Mutations in a nanobody designed against a PTS EIIA type-1 domain-containing protein

Target, a PTS EIIA type-1 domain-containing protein from Mycoplasmatota (possibly a single domain): MLLSFKKPIEGTYLDITHAKDDVFSQKLLGPGFVVKPINPQIVSPIYGKIKMIYPTHHAIAISNDEVDILIHVGLNETLRNPSYFKLHVSLHDEVKQGDLLLELLIKDLELKEQDLSTPVVFVQKKDFKILETNHDILTLDIKD

Starting nanobody binder, numbered sequentially along the chain: EVQLVESGGGLVQAGGSLRLSCVASGITLSESLAAWYRQPPGNERDWVATILDSFTNYADSVKGRFTVSRDNAKNTLYLQMNSLEPEDTATYYCWDRYNKIWGQGTLVTVSS

Predicted complex (target, then binder):
Amino acid sequence: MLLSFKKPIEGTYLDITHAKDDVFSQKLLGPGFVVKPINPQIVSPIYGKIKMIYPTHHAIAISNDEVDILIHVGLNETLRNPSYFKLHVSLHDEVKQGDLLLELLIKDLELKEQDLSTPVVFVQKKDFKILETNHDILTLDIKD
Amino acid sequence: EVQLVESGGGLVQAGGSLRLSCVASGITLSESLAAWYRQPPGNERDWVATILDSFTNYADSVKGRFTVSRDNAKNTLYLQMNSLEPEDTATYYCWDRYNKIWGQGTLVTVSS
């Protein structure tokens, strides 16, 4: 199916197989990207509804009728602390593509060289292909 | 101490069903990313299923036949295995990403 996808994080995008974590790199939750962020803001990649906010606030999922998109900030356990994040949404909120979801509170982090690599996962999907790129908006073909 | 303990394995005929349990202590499974793996005799450990909150994913070989679930009140992970086939014969392990720990395993043998 075709999806209009806004890059949720400003940064360097690689295929999820480049994640330094076997769960993500082996696509055990699905295919996607891993992003090395350069900006603390995380926005909604799609028009949809907030389906999940993990208790530690480092993971959030946005859903529509066709896809669940998981954004999992960081690959190490030191980011599993809600004090490092500011939520701008609540569970079940409807969001538009580009709406602010989550902010990293960088100044509250004492972690120089902290790996902030962030998986962005199309949950339970098989694959995807980028058909078109227009600035930070991608047209994706997502395979079940 | 942190511990995962699998149970529910045994001998079953092809086409049958089993439910495996993985009881956790010293960790809270609802706050973790957990998985089931299996190791067939003489082979490497293969991924079976993953669970994070309400999201699940499955290896192609078990999709539609196996269901992973969690009971947070009992701090227990389950694997419901239906339509079992002889190639499902393996030692089944639960695994927790947060602590990077494995259970001891429970043996499932599927006879034809």

All structures and outcomes below were computational predictions, and none was measured in a laboratory.

(1) L52Q replaced a binder CDR2 leucine that rested against target Leu29, Tyr54 and Leu70. The mutation was predicted to destabilize the complex severely, and the starting design remained the incumbent. No reliable binding pose emerged. A polar amide was probably a poor match for this largely hydrophobic patch.

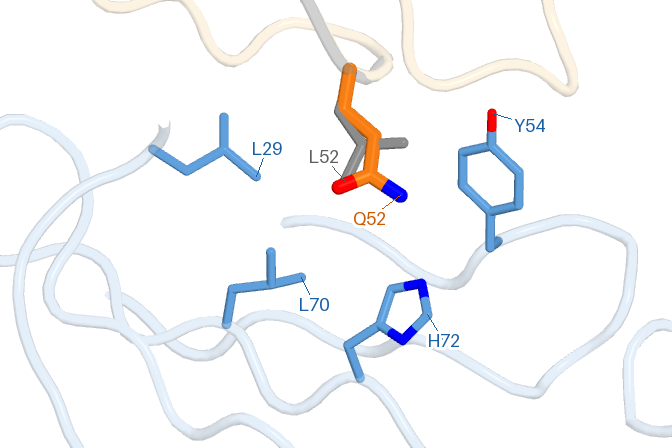
L52Q near target Leu29, Tyr54, Leu70 and His72, with the old side chain in gray, the new one in orange and target residues in blue. In every panel, a dashed line is a polar contact in that particular model; only those that persist from model to model count as bonds in the text.

(2) Y98M altered a binder CDR3 tyrosine that lay against target Arg80. Predicted stability was essentially unchanged, and the incumbent was retained. The methionine contacted target Glu77 instead, apparently trading one modest interaction for another.

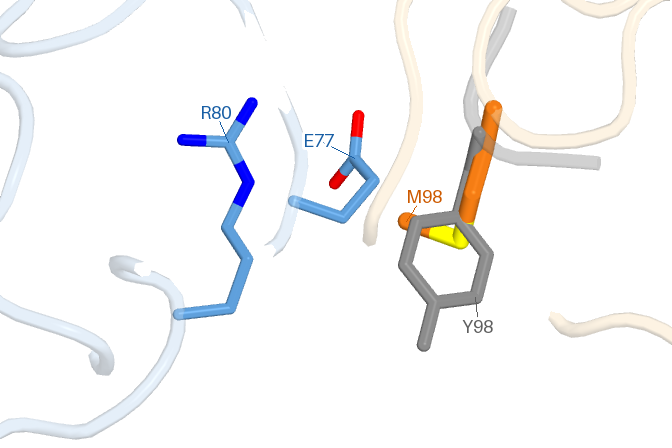
Y98M with target Glu77 and Arg80.

(3) F55L and R97K were introduced together. Binder Phe55, in CDR2, had contacted target Lys51, Ala61, Asp68 and Val123. Binder Arg97, in CDR3, had formed salt bridges with target Asp21 and Glu77, touched Val23 and hydrogen-bonded to the Leu75 backbone. The pair was predicted to stabilize the complex greatly, and this mutant became the incumbent. The leucine kept the ring's partners and added target Met52 and Leu70, while the lysine retained only Asp21 and Val23. Binder Leu52 lost contact with target Leu29. A branched aliphatic side chain may have fitted the nonpolar surface more closely, although neither mutation was tested alone.

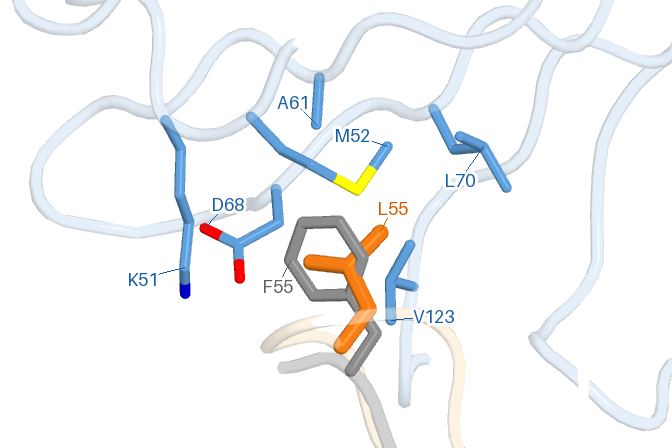
F55L among target Lys51, Met52, Ala61, Asp68, Leu70 and Val123.

(4) S30R changed a binder CDR1 serine that grazed target Tyr54, while L55Y replaced the leucine contacting target Lys51, Met52, Ala61, Asp68, Leu70 and Val123. Together they were predicted to be neutral, leaving the incumbent in place. The arginine's backbone hydrogen-bonded to target Tyr54. The new tyrosine hydrogen-bonded to target Asp68 but gave up Lys51 and Leu70. Hydrogen bonds from binder Glu31, Thr50 and Thr56 also disappeared, so gains and losses may have cancelled.

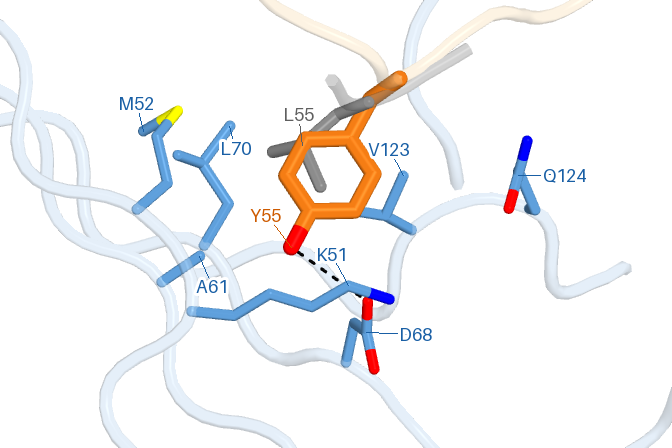
L55Y with target Lys51, Met52, Asp68, Leu70 and Val123.

(5) N57I removed a binder CDR2 asparagine that hydrogen-bonded to the backbone of target Leu28 and sat against Leu28, Leu29 and Gln124. Destabilization was predicted, and the mutant was discarded. The isoleucine touched target Leu29, Val123 and Gln124, but neither it nor binder Thr50 bonded to the target Leu28 backbone. Added hydrophobic surface apparently could not replace that polar anchoring.

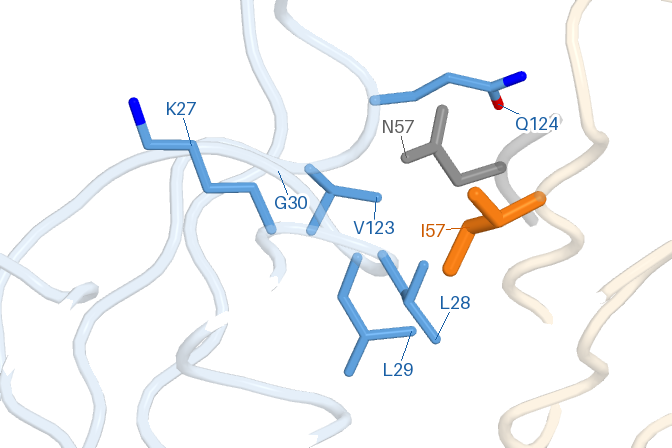
N57I beside target Leu28, Leu29, Val123 and Gln124.

(6) N57S substituted a shorter polar residue for the same binder asparagine, next to target Leu28, Leu29 and Gln124. This too was predicted to destabilize the complex and was dropped. Serine preserved the hydrogen bond to target Leu28 but packed only against Leu29, and binder Thr56 lost its hydrogen bonds to target Gln124. Asparagine's reach therefore seemed to matter alongside its polarity.

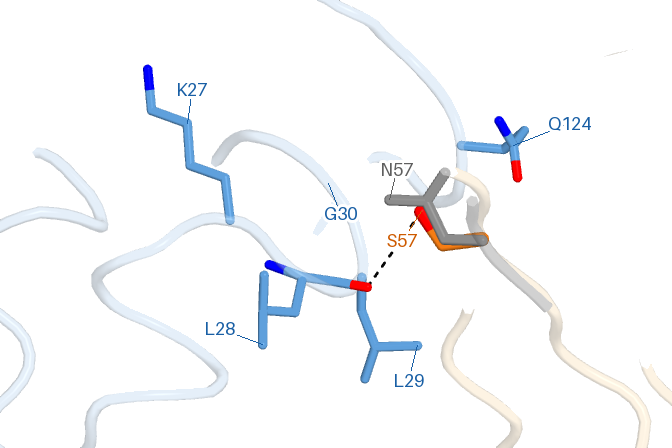
N57S beside target Leu28, Leu29 and Gln124.

(7) E31H and S54V changed the binder's CDR1 and CDR2, where the glutamate's backbone hydrogen-bonded to target Tyr54 and the serine brushed target Lys51. The combination was predicted to stabilize the complex and was carried forward. The histidine kept the backbone bond and lay against target Tyr54 and Pro55, while the valine packed against Lys51. Both side chains plausibly buried more nonpolar surface, but their contributions could not be separated.

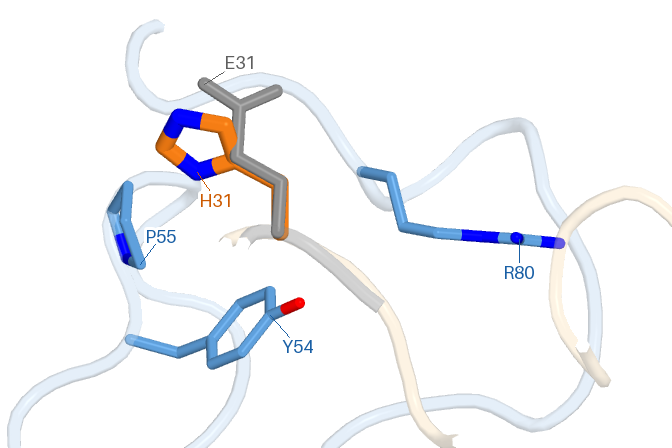
E31H with target Tyr54, Pro55 and Arg80.

(8) L52F enlarged the binder leucine that now contacted target Met52, Tyr54 and Leu70. With a predicted stabilization of the complex, this mutant became the incumbent. The phenylalanine kept those partners and also reached target Leu29, Ala59 and His72, suggesting that its ring filled the hydrophobic pocket more completely. Elsewhere, binder Val54 gained contact with target Met52, and binder Lys63 no longer sat near the like-charged target Lys126.

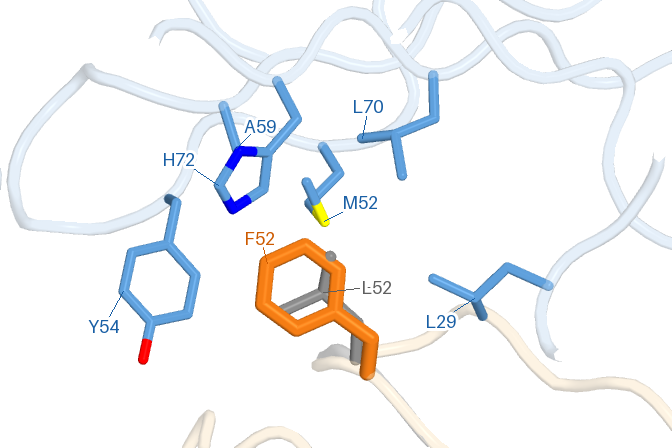
L52F among target Leu29, Met52, Tyr54, Ala59, Leu70 and His72.

(9) S32Y replaced a binder CDR1 serine that skimmed target Tyr54, and F52W enlarged the ring surrounded by target Leu29, Met52, Tyr54, Ala59, Leu70 and His72. The pair was predicted to destabilize the complex, so the incumbent stood. The new tyrosine still made little contact, and the tryptophan lost target Leu29. Binder His31 and Leu55 also parted from target Pro55 and Lys51, respectively. The indole may have been too bulky, though its effect was not isolated.

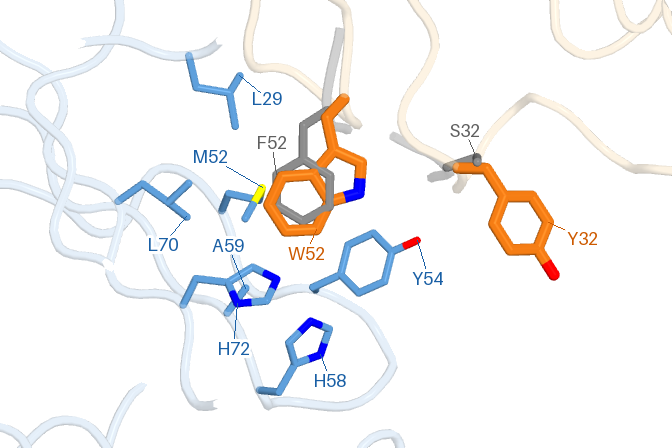
F52W and S32Y with target Leu29, Met52, Tyr54, Leu70 and His72.

(10) F52W was next paired with L55D. Binder Phe52 occupied the pocket around target Tyr54 and Leu70, and binder Leu55 touched target Lys51, Met52, Ala61, Leu70 and Val123. Severe destabilization was predicted, and neither mutation was kept. The binder could not be placed with confidence. Because the previous tryptophan mutant had retained a pose, the aspartate was the likelier cause, bringing a negative charge onto nonpolar surface near target Asp68.

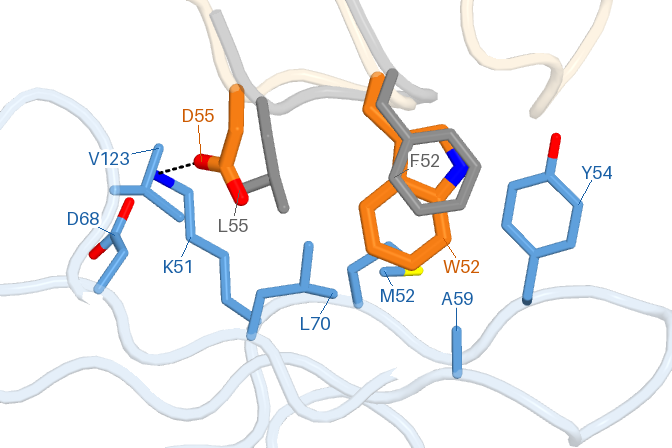
F52W and L55D with target Met52, Tyr54, Asp68, Leu70 and Val123.

(11) D53V replaced a binder CDR2 aspartate resting on target Met52, while L55Y replaced the leucine lying against target Lys51, Met52, Ala61, Leu70 and Val123. These mutations were predicted to destabilize the complex strongly and were rejected. The valine added contact with target Tyr54, and the tyrosine hydrogen-bonded to target Asp68 but lost Lys51, Met52 and Leu70. Binder His31, Thr50 and Val54 also lost interactions, which new hydrogen bonds from binder Ser32 and Tyr98 apparently did not offset. Since L55Y had been tolerated in mutant 4, it could not be blamed alone.

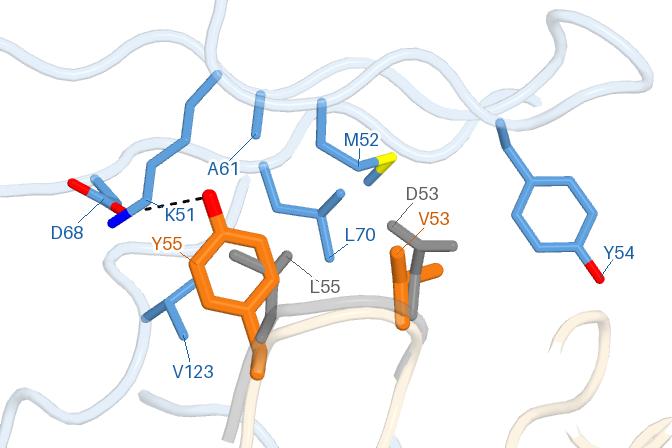
L55Y and D53V with target Lys51, Met52, Tyr54, Asp68 and Leu70.

(12) Y98L exchanged the binder tyrosine on target Arg80 for an aliphatic residue. The modelled complex was neither stabilized nor destabilized, and the incumbent stayed. The leucine contacted target Glu77, as methionine had, while binder His31 lost its backbone bond to target Tyr54. An aromatic ring seemed dispensable here.

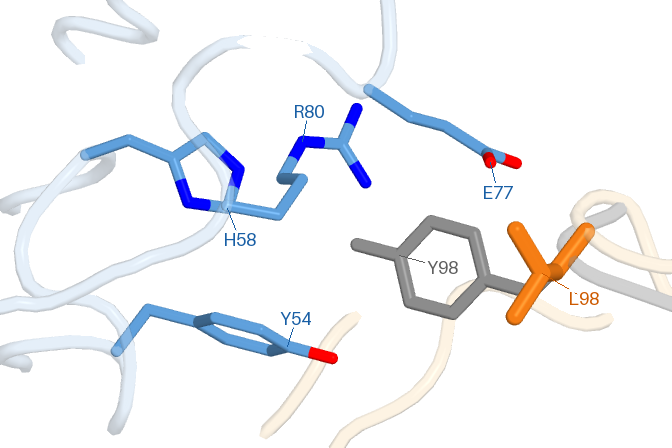
Y98L near target Tyr54, His58, Glu77 and Arg80.

(13) Y98D put a short acidic side chain in place of the same binder tyrosine beside target Arg80. No appreciable change in stability was predicted, so tyrosine was retained. The aspartate only grazed target Tyr54 and Glu77, implying that this position contributed little.

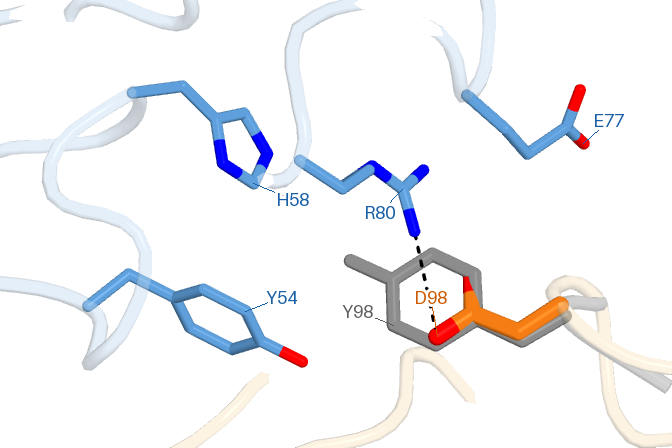
Y98D near target Tyr54, His58, Glu77 and Arg80.

(14) F52R and Y98W replaced the binder phenylalanine in the pocket lined by target Leu29, Tyr54 and Leu70 and the binder tyrosine on target Arg80. The prediction was a sharply destabilized complex, and the incumbent held. No dependable pose was obtained. Given the earlier tolerance at binder position 98, burying a charged arginine was the more plausible cause, although neither mutation was examined separately.

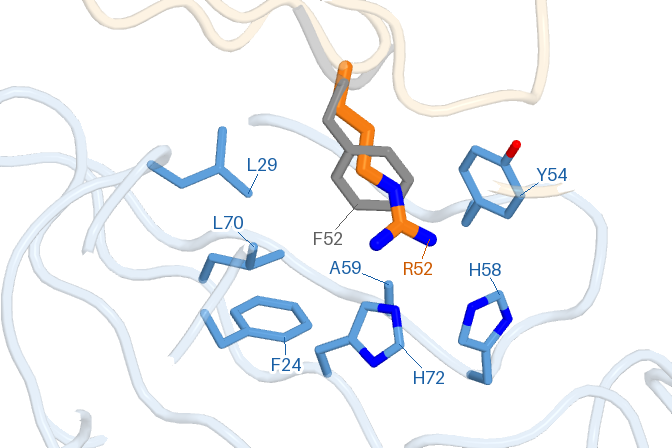
F52R among target Phe24, Leu29, Tyr54, Leu70 and His72.

(15) H31Y was combined with Y98D. Binder His31 had lain against target Tyr54 and Pro55, with a backbone hydrogen bond to the former, and binder Tyr98 had touched target Arg80. Computed stability remained level, and the mutant was not adopted. The new tyrosine reproduced the histidine's contacts, while the aspartate again hardly engaged the target. Either ring appeared adequate at binder position 31.

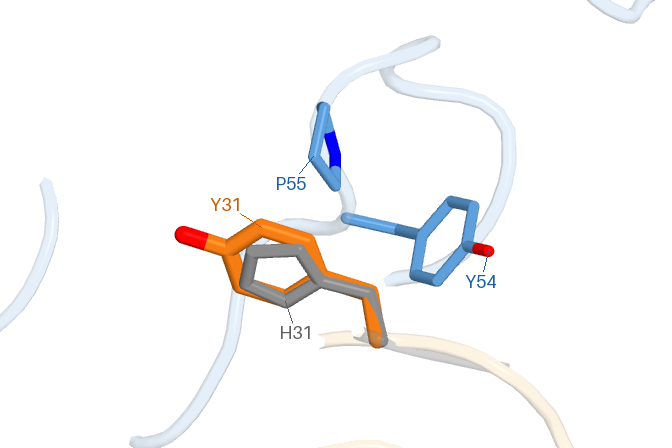
H31Y with target Tyr54 and Pro55.

(16) H31R introduced a long, cationic side chain in place of the binder histidine on target Tyr54 and Pro55. It was predicted to leave stability about the same, and the incumbent was kept. The arginine preserved those contacts and hydrogen-bonded to the backbone of target Ile53, while binder Val54 lost target Met52. Covering this surface evidently did not require a ring.

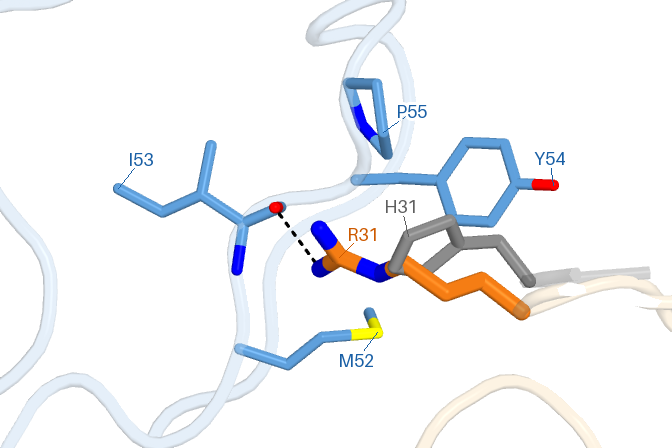
H31R with target Met52, Ile53, Tyr54 and Pro55.

(17) S32T altered the binder serine at the edge of target Tyr54, and N57G removed the binder side chain that engaged target Leu28, Leu29 and Gln124. A large destabilization was predicted, and the mutant was set aside. The threonine's backbone hydrogen-bonded to target Tyr54, but the glycine scarcely reached the asparagine's former partners. Binder Thr50 lost its bond to target Leu28, and binder His31 lost its packing, despite new hydrogen bonds from binder Ser30 and Tyr98. Loss of the asparagine probably contributed, as in mutants 5 and 6, though S32T may have shared responsibility.

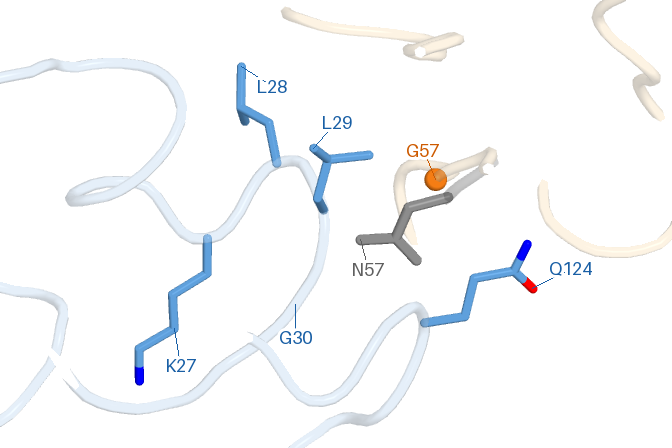
N57G beside target Leu28, Leu29 and Gln124.

The best design overall was mutant 8, carrying E31H, L52F, S54V, F55L and R97K. Its interface was modelled with confidence, and its mutations together were predicted to stabilize the complex greatly relative to the starting design.

Final nanobody: EVQLVESGGGLVQAGGSLRLSCVASGITLSHSLAAWYRQPPGNERDWVATIFDVLTNYADSVKGRFTVSRDNAKNTLYLQMNSLEPEDTATYYCWDKYNKIWGQGTLVTVSS

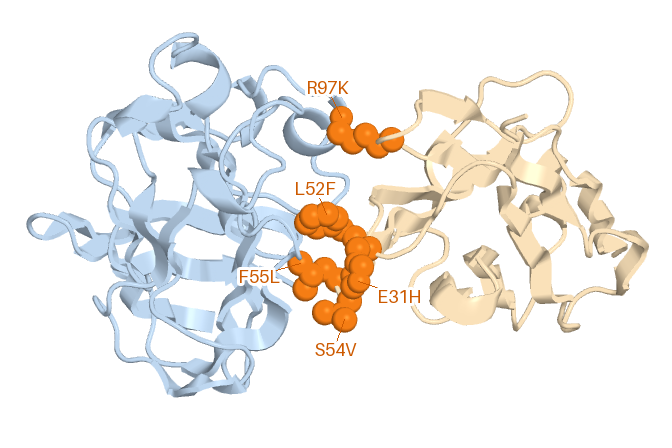
The final complex, with the target in pale blue, the binder in pale orange and side chains that differ from the start as orange spheres.

The predictions favored an interface carried by the binder's CDR2. Position 52 called for a nonpolar side chain, with phenylalanine best filling the pocket of target Leu29, Met52, Tyr54, Ala59, Leu70 and His72. At binder position 57, asparagine combined packing with a hydrogen bond to the target Leu28 backbone. Binder Leu55 and Val54 supplied aliphatic contacts around target Lys51 and Met52, and binder Lys97 paired with target Asp21, although each arrived in a double mutant. Binder position 31 accepted histidine, tyrosine or arginine over target Tyr54 and Pro55, while binder position 98 was largely indifferent. The predictions disfavored polar or charged residues at binder position 52 and isoleucine, serine or glycine at 57, as well as combinations containing Trp52, Asp55, or Val53 with Tyr55.